The binder covers a patch of sarcosine oxidase subunit gamma, from Alphaproteobacteria, where strands and loops bring nonpolar side chains, charged groups and exposed backbone close together. It is a 69-residue minibinder that meets this surface with two helices. Every structure and binding outcome described here is computed, not measured.

Target sequence: MFQERHPLVGRELSVARRTSVAIRALDNCSRFNLRIAPSDLAAAAAAWGSDLPAAIGEATATSSGRLAACIGPDEWFLIAPLADQDAIETAFADLYATTIHSLVDVGHREVGIAIEGPEAAAALQSCIAAEVALMPVGSARRTIIDRVQIILFREAEDRFRIEVWHSFADHVWHLLAGICREFELGL

Starting binder: MSIRQMLMRILERMLYAGEEHLFPILFEIMDLLDEDPNSPEARRLIEELARQTKDEYSREMAEAILRML

Co-folded model of the target and the binder:
């Protein structure tokens, strides 16, 4: 099985001290956009194999690497290990027999970037439209970095994940890398 | 709150209000103010943004920016 390459494969901030904030390109994964009526959320959660967040801005995560964000009134962003792709697609195909929904594979369109360290929130706030400091841990939201739409996850107090379209990933990476260097230099 | 921060808040509000068609105007305002903080064209575009948006928060913020220029 060939894993599709994305433009940031293997990147980590390769220079500079990492005392306050660092970034790393995440390994490829399965990604889906799910649209389903909120009244059918329990059925979607059964097909997904774990809980789905009920309110916009909430996210759920499992120890097995499944991550889900509610990003709209009938819209969820789903992340899973690549090995789970076929099982997820099969489960939602089976669900369609009883429950109308849309599951779109967007894994080829997105790249993940991890941002972490004691200054991660402050670093992100300089370039992100959302009020990053006010995001609860375990939440996620669609927002904008510079001029690019992203989904931002706050996975822990000092750890974030950005999901960004493939075509903008290099731009977003270089923007974030520049900000991290400024924090290392005390600027 | 700086004018840049106010423009970024408008940007996110417009995203959630379904007003992405206004993003080019907002980006042009940012570019013009980066080049010249007293740009009369930026003032005109902020006035236009305030007239076009249906989001009350964005309108009020744009009007606040105009008072700061």
């Amino acid at each position: 099985m060939f894993q599709e390459r994305h433009p940031l494969v293997g990147r980590e901030l390769s220079v500079a001290r990492r005392t306050s904030v660092a970034i790393r390109a995440l390994d490829n994964c399965s990604r889906f956009n799910l649209r389903i009526a909120p009244s059918d959320l329990a059925a979607a959660a059964a097909a997904w194999g774990s809980d789905l967040p009920a309110a916009i801005g909430e996210a759920t995560a499992t120890s097995s690497g499944r991550l889900a964000a509610c990003i709209g009134p009938d819209e969820w962003f789903l992340i899973a290990p690549l090995a789970d792709q076929d099982a997820i697609e099969t489960a939602f195909a089976d669900l369609y027999a009883t429950t109308i929904h849309s599951l779109v594979d967007v894994g080829h369109r997105e790249v993940g970037i991890a941002i972490e360290g004691p200054e991660a929130a402050a670093a992100l706030q300089s370039c992100i439209a959302a009020e990053v400091a006010l995001m609860p841990v375990g939440s996620a939201r669609r927002t904008i970095i510079d001029r690019v739409q992203i989904i931002l996850f706050r996975e822990a107090e000092d750890r974030f994940r950005i999901e960004v379209w493939h075509s903008f990933a290099d731009h977003v990476w270089h923007l974030l890398a520049g900000i991290c260097r400024e924090f290392e230099l005390g600027l | 709150m700086s004018i840049r921060q106010m423009l970024m808040r408008i940007l996110e509000r417009m995203l959630y209000a379904g007003e992405e068609h206004l993003f080019p105007i907002l980006f042009e305002i940012m570019d013009l103010l980066d080049e010249d903080p007293n740009s009369p064209e930026a003032r005109r575009l902020i006035e236009e943004l305030a007239r076009q948006t249906k989001d009350e928060y964005s309108r009020e913020m744009a009007e606040a920016i105009l008072r700061m220029l």

Residues numbered above 100 belong to the target, and the rest to the binder. Each round mutates the template, which is the best design so far, and compares the variant with it.

Binder L15, on the first helix, packs against target R142, T143, I144 and Q149. True or false: L15K would outperform the template in binding the target.

Prediction: False, it would underperform by a wide margin. The variant cannot be placed on the target with confidence. Lysine probably pays heavily for bringing a charge against I144 and close to the positive R142.

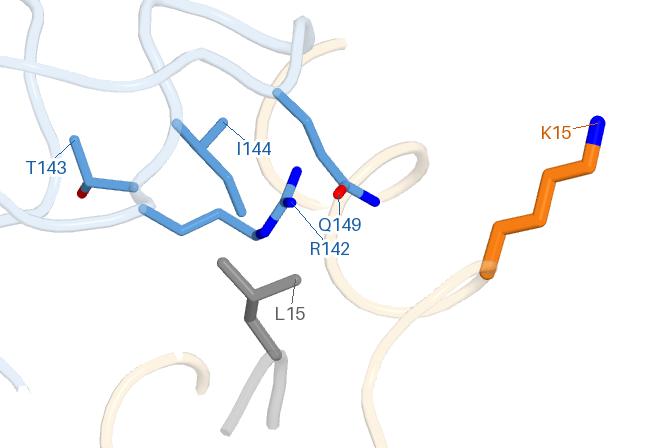
L15K overlaid on the template's pose beside target R142, T143, I144 and Q149, with the old side chain gray, the new one orange and the target's residues blue. In every panel, a dashed line is a polar contact in that particular model; the text counts only contacts that most of the models share.

D31, on the second helix, forms a salt bridge with target R147. Does the D31E variant lose affinity?

Prediction: Yes, a great deal is lost, and no reliable binding mode emerges. Glutamate keeps the charge and adds just one methylene, so the contacts do not explain so large a drop.

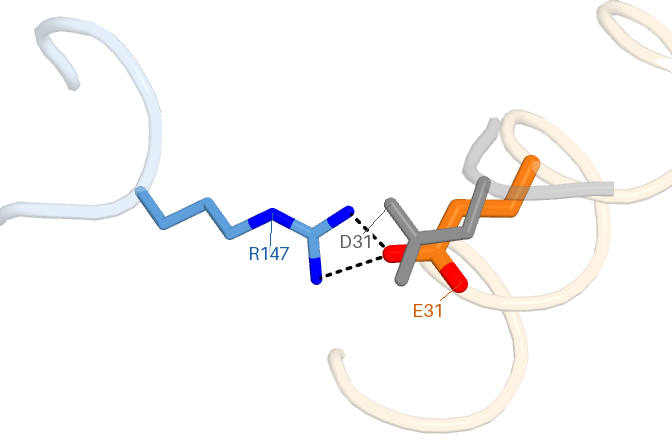
D31E beside target R147.

R4, early in the first helix, has no consistent contact with the target. Is R4E beneficial, detrimental or neutral?

Prediction: Strongly detrimental. The binder's position becomes uncertain. No lost contact accounts for this, although reversing the charge might create repulsion from target D146.

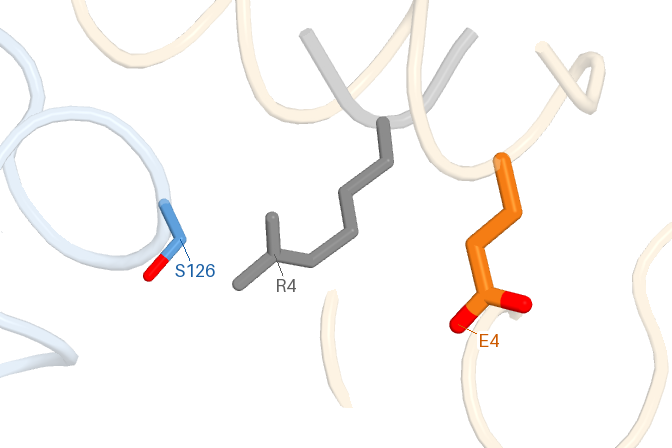
R4E overlaid on the template's pose near target S126.

F27, on the second helix, rests against target R147. If we make F27H, do we lose affinity?

Prediction: No, we gain it, and F27H enters the template. Histidine still packs against R147 and adds a hydrogen bond to its backbone. Elsewhere, M8 now reaches C127 and L11 reaches R147, while R4 moves near the like-charged R147. A smaller, more polar side chain may sit more comfortably on this charged loop.

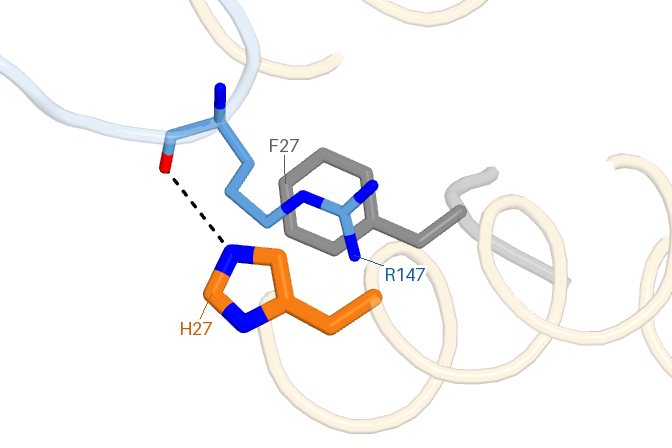
F27H beside target R147.

M8 lies against target C127, A129 and D146. True or false: M8R would bind better than the template.

Prediction: False, it would do far worse, with no dependable placement on the target. Arginine could in principle pair with D146, but its bulky, charged tip probably fits poorly against the small, nonpolar C127 and A129.

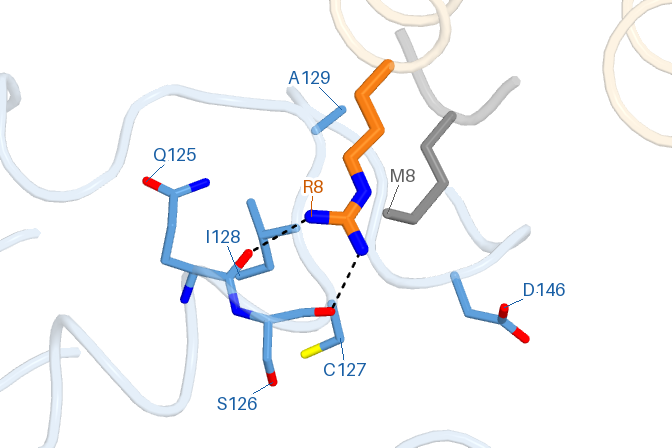
M8R among target residues Q125 to A129 and D146.

In the current template, R4 forms a salt bridge with target D146 and lies near R147. Does R4I lose affinity?

Prediction: Yes, affinity is lost. Isoleucine makes no lasting contact with the target. The bridge to D146 appears to be worth more than any repulsion from R147 costs.

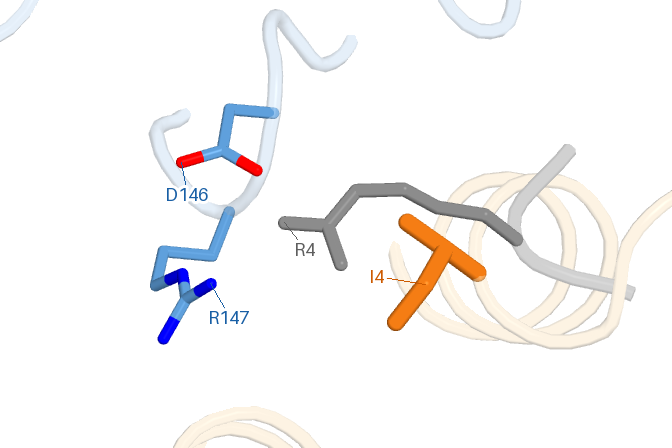
R4I near target D146 and R147.

L11 packs against target I144 and R147. Which label fits L11I: beneficial, detrimental or neutral?

Prediction: Detrimental. Isoleucine keeps the contact with I144 but no longer touches R147. It is just as nonpolar as leucine, but branches closer to the backbone, which probably limits its reach.

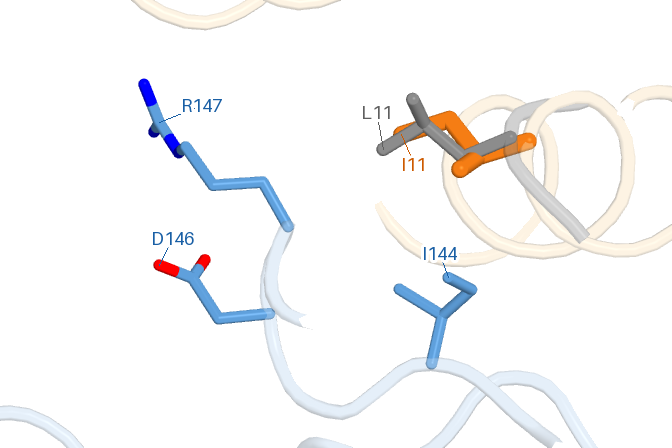
L11I beside target I144, D146 and R147.

R9 donates a hydrogen bond to the backbone of target A129, and both packs against E131 and forms a salt bridge with it. If we make R9K, do we lose affinity?

Prediction: No, we gain it, and R9K is carried forward. Lysine keeps the hydrogen bond and the salt bridge, giving up the packing on E131. Its smaller charged tip may fit this loop better, but the contacts alone do not explain the gain.

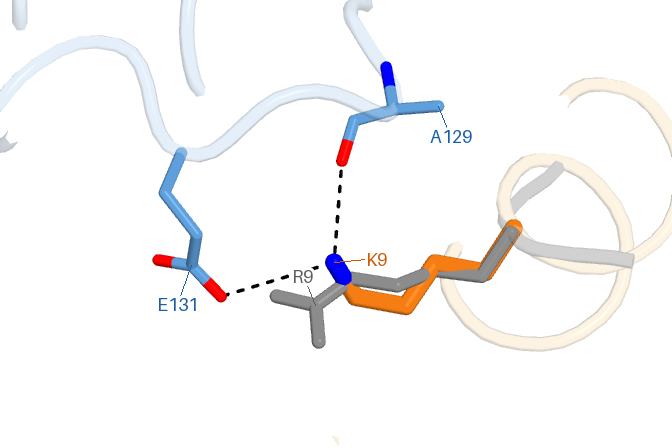
R9K beside target A129 and E131.

Q5 only grazes target Q125, while L11 sits against I144 and R147. True or false: Q5M/L11M would outperform the template.

Prediction: True, and both mutations join the template. M5 packs against I128, and M11 keeps leucine's partners. M8 gains contact with I144 as F23 loses it. Flexible, nonpolar methionines plausibly mold to this surface, but neither mutation can be credited on its own.

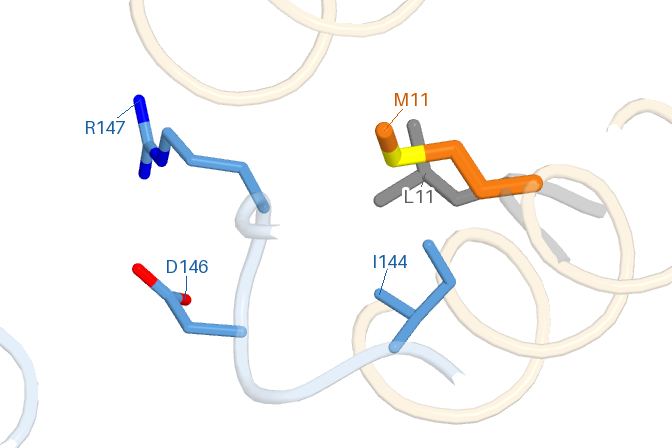
L11M, from Q5M/L11M, beside target I144, D146 and R147.

D34, on the second helix, forms a salt bridge with target R147. Does D34E lose affinity?

Prediction: No, affinity is about the same, and the template keeps D34. Glutamate preserves the bridge but also approaches the like-charged D146. The extra length seems to offer no net advantage.

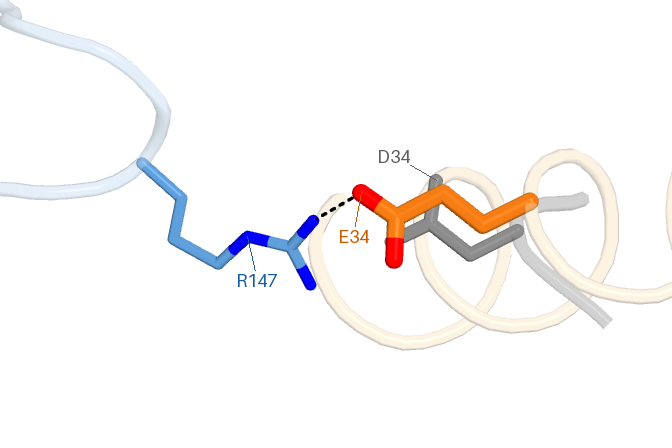
D34E beside target R147.

E12 forms a salt bridge with target R141, hydrogen-bonds to T143 and the A130 backbone, and packs against A129 and T143. D34 pairs with R147. Is E12L/D34R beneficial, detrimental or neutral?

Prediction: Severely detrimental. No convincing complex forms. Leucine cannot make glutamate's polar bonds, and R34 would face another arginine, so either mutation or both could be responsible.

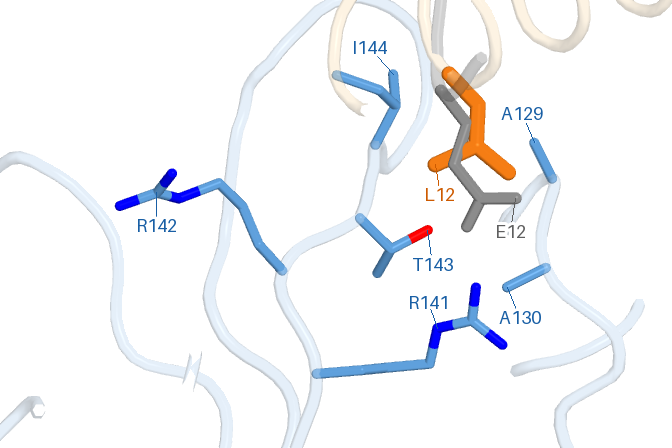
E12L, from E12L/D34R, among target A129, A130 and R141 to I144.

E12 is still bonded to target A130, R141 and T143. If we make E12Y, do we lose affinity?

Prediction: Yes, affinity falls. Tyrosine packs against A129, A130 and T143 and hydrogen-bonds to R141, but the salt bridge and the hydrogen bonds to A130 and T143 are gone. A neutral ring seems an incomplete substitute for a carboxylate here.

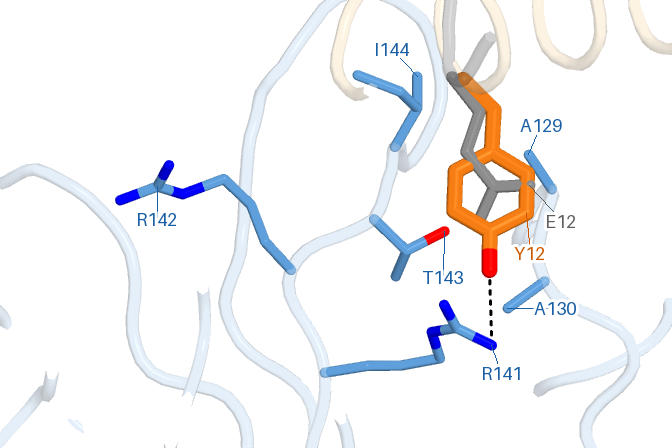
E12Y among target A129, A130 and R141 to I144.

R4 pairs with target D146, and M11 lies against I144 and R147. True or false: R4H/M11Q would bind better than the template.

Prediction: False, it would fall far short. H4 makes a hydrogen bond to D146 in place of the salt bridge. Q11 keeps methionine's partners and adds a hydrogen bond to the R147 backbone. Meanwhile, M5 leaves I128, and E12 and H27 lose their bonds to the target backbone. The loss of charge at position 4, the added polarity at 11, or both may unsettle the interface.

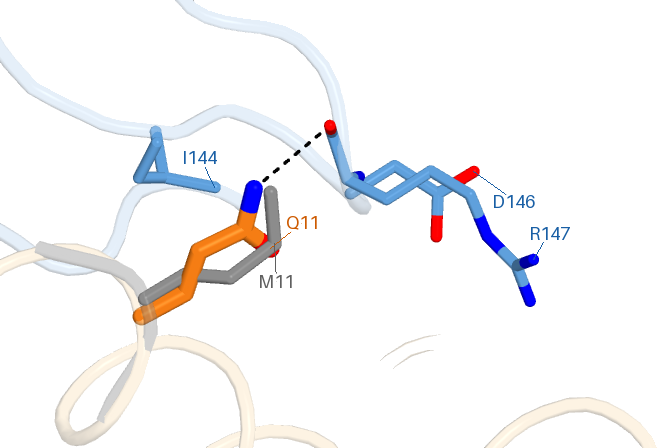
M11Q, from R4H/M11Q, beside target I144, D146 and R147.

K9 packs against target A129, hydrogen-bonds to its backbone and forms a salt bridge with E131. Does K9A lose affinity?

Prediction: Yes, it drops sharply, and the binder has no well-defined position. Alanine lacks the reach and charge that lysine and arginine share, which probably leaves this loop without a needed partner.

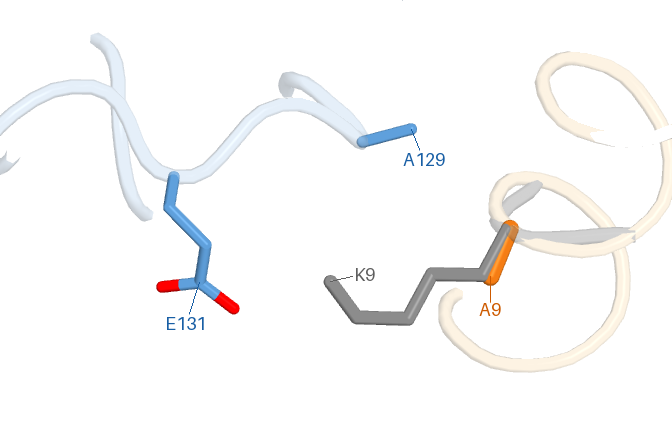
K9A overlaid on the template's pose beside target A129 and E131.

H27 rests on target R147 and hydrogen-bonds to its backbone. Choose one label for H27N: beneficial, detrimental or neutral.

Prediction: Neutral, so H27 stays. Asparagine hardly meets R147, and M8 loses its contact with I144. The tie suggests that histidine's hydrogen bond is dispensable, and that replacing the bulky, nonpolar phenylalanine may have been what mattered earlier.

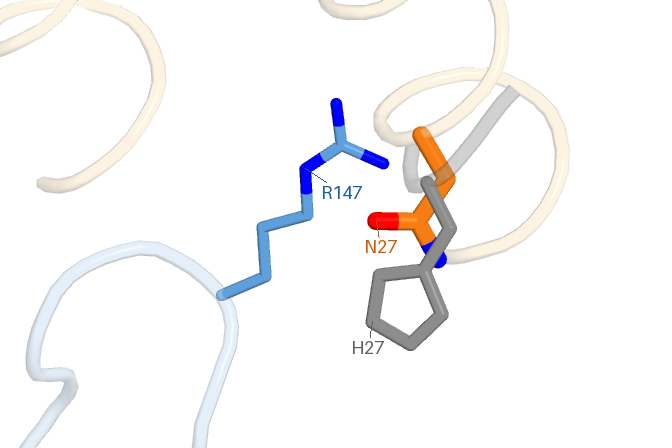
H27N beside target R147.

D31 still forms its salt bridge with target R147. If we make D31E on the current template, do we lose affinity?

Prediction: No, affinity is roughly kept, and the template is unchanged. E31 only brushes R147, while E12 gains packing against A130. The same mutation was predicted to be very damaging in the starting design, so the mutations adopted since may make the interface less dependent on this bridge.

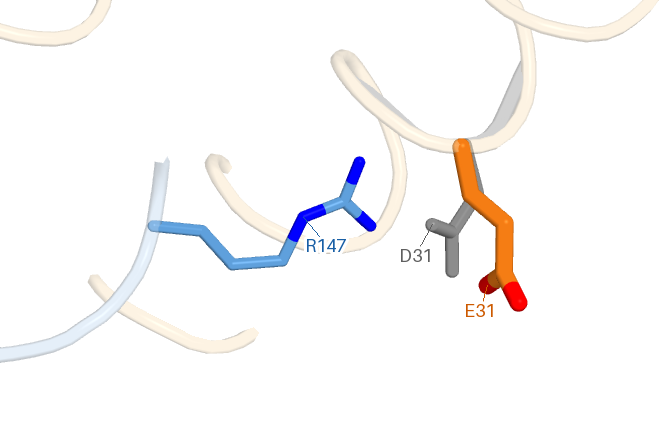
D31E on the current template, beside target R147.

L15 continues to pack against target R142, T143, I144 and Q149. True or false: L15K would outperform the current template.

Prediction: False, it would again do far worse, with no trustworthy placement. The same result in both backgrounds supports the idea that this site needs nonpolar packing and resists a positive charge.

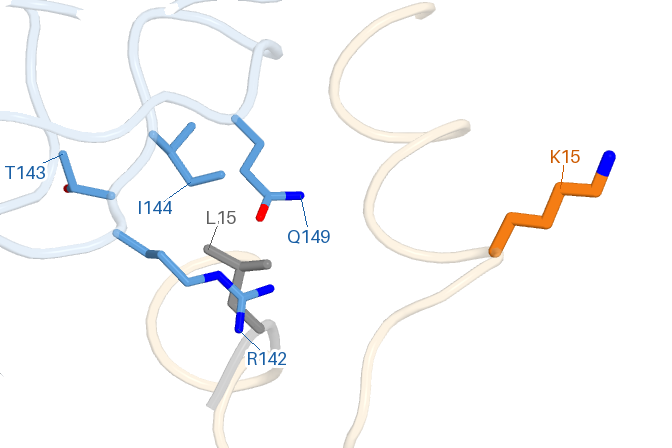
L15K overlaid on the current template's pose beside target R142, T143, I144 and Q149.

M11 packs against target I144 and R147. Does M11G lose affinity?

Prediction: Yes, the loss is large. The binder adopts a different pose, in which G11 makes only glancing contact with target S167 and F168. Glycine removes the side chain and tends to destabilize helices, and either effect could dislodge the binder.

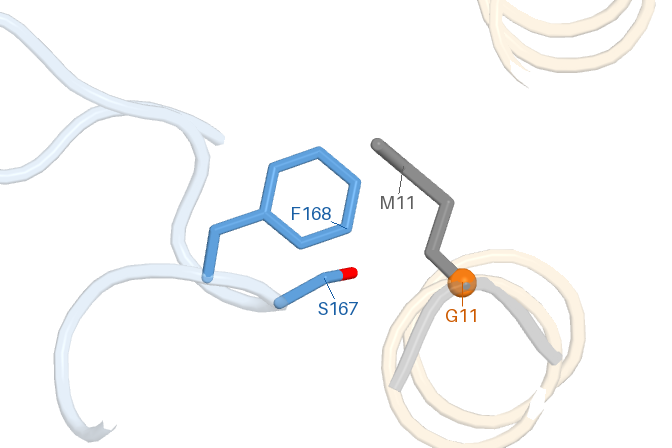
M11G near target S167 and F168, with the template overlaid on the variant's pose.

The best design overall carries Q5M/R9K/L11M/F27H. Its interface is modelled with confidence, and it is predicted to bind far better than the starting design.

Final binder: MSIRMMLMKIMERMLYAGEEHLFPILHEIMDLLDEDPNSPEARRLIEELARQTKDEYSREMAEAILRML

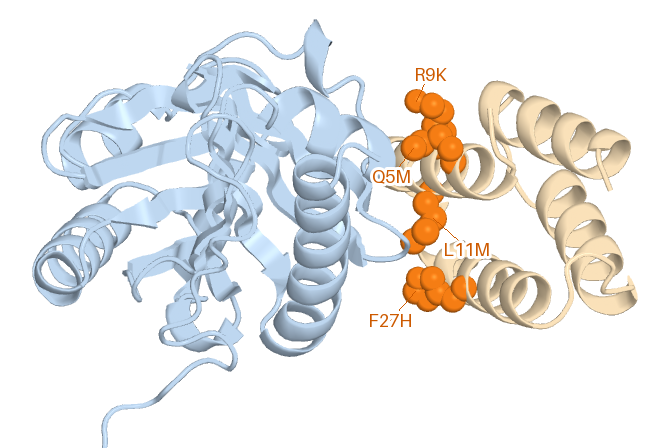
The whole final complex, with the target pale blue, the binder pale orange and the side chains that differ from the start as orange spheres.

On this target, the predictions favor a first helix that lays nonpolar side chains on the surface around I144 and C127: methionine at binder position 8, leucine at 15, and methionine or leucine at 11. Methionine at 5 adds contact with I128, though it was tested only together with L11M. Around this core they favor complementary charges: arginine at 4 for D146, lysine in preference to arginine at 9 for E131, and glutamate at 12 for R141 and its hydrogen-bonding neighbors. Y16 bonds to the R142 backbone but was never varied.

The second helix gathers around target R147. There the predictions favor histidine or asparagine at 27 and acidic residues at 31 and 34, with aspartate the safer choice at 31. They argue against putting a positive charge at 8 or 15, using isoleucine or glycine at 11, and removing or reversing the charges at 4, 9 and 12.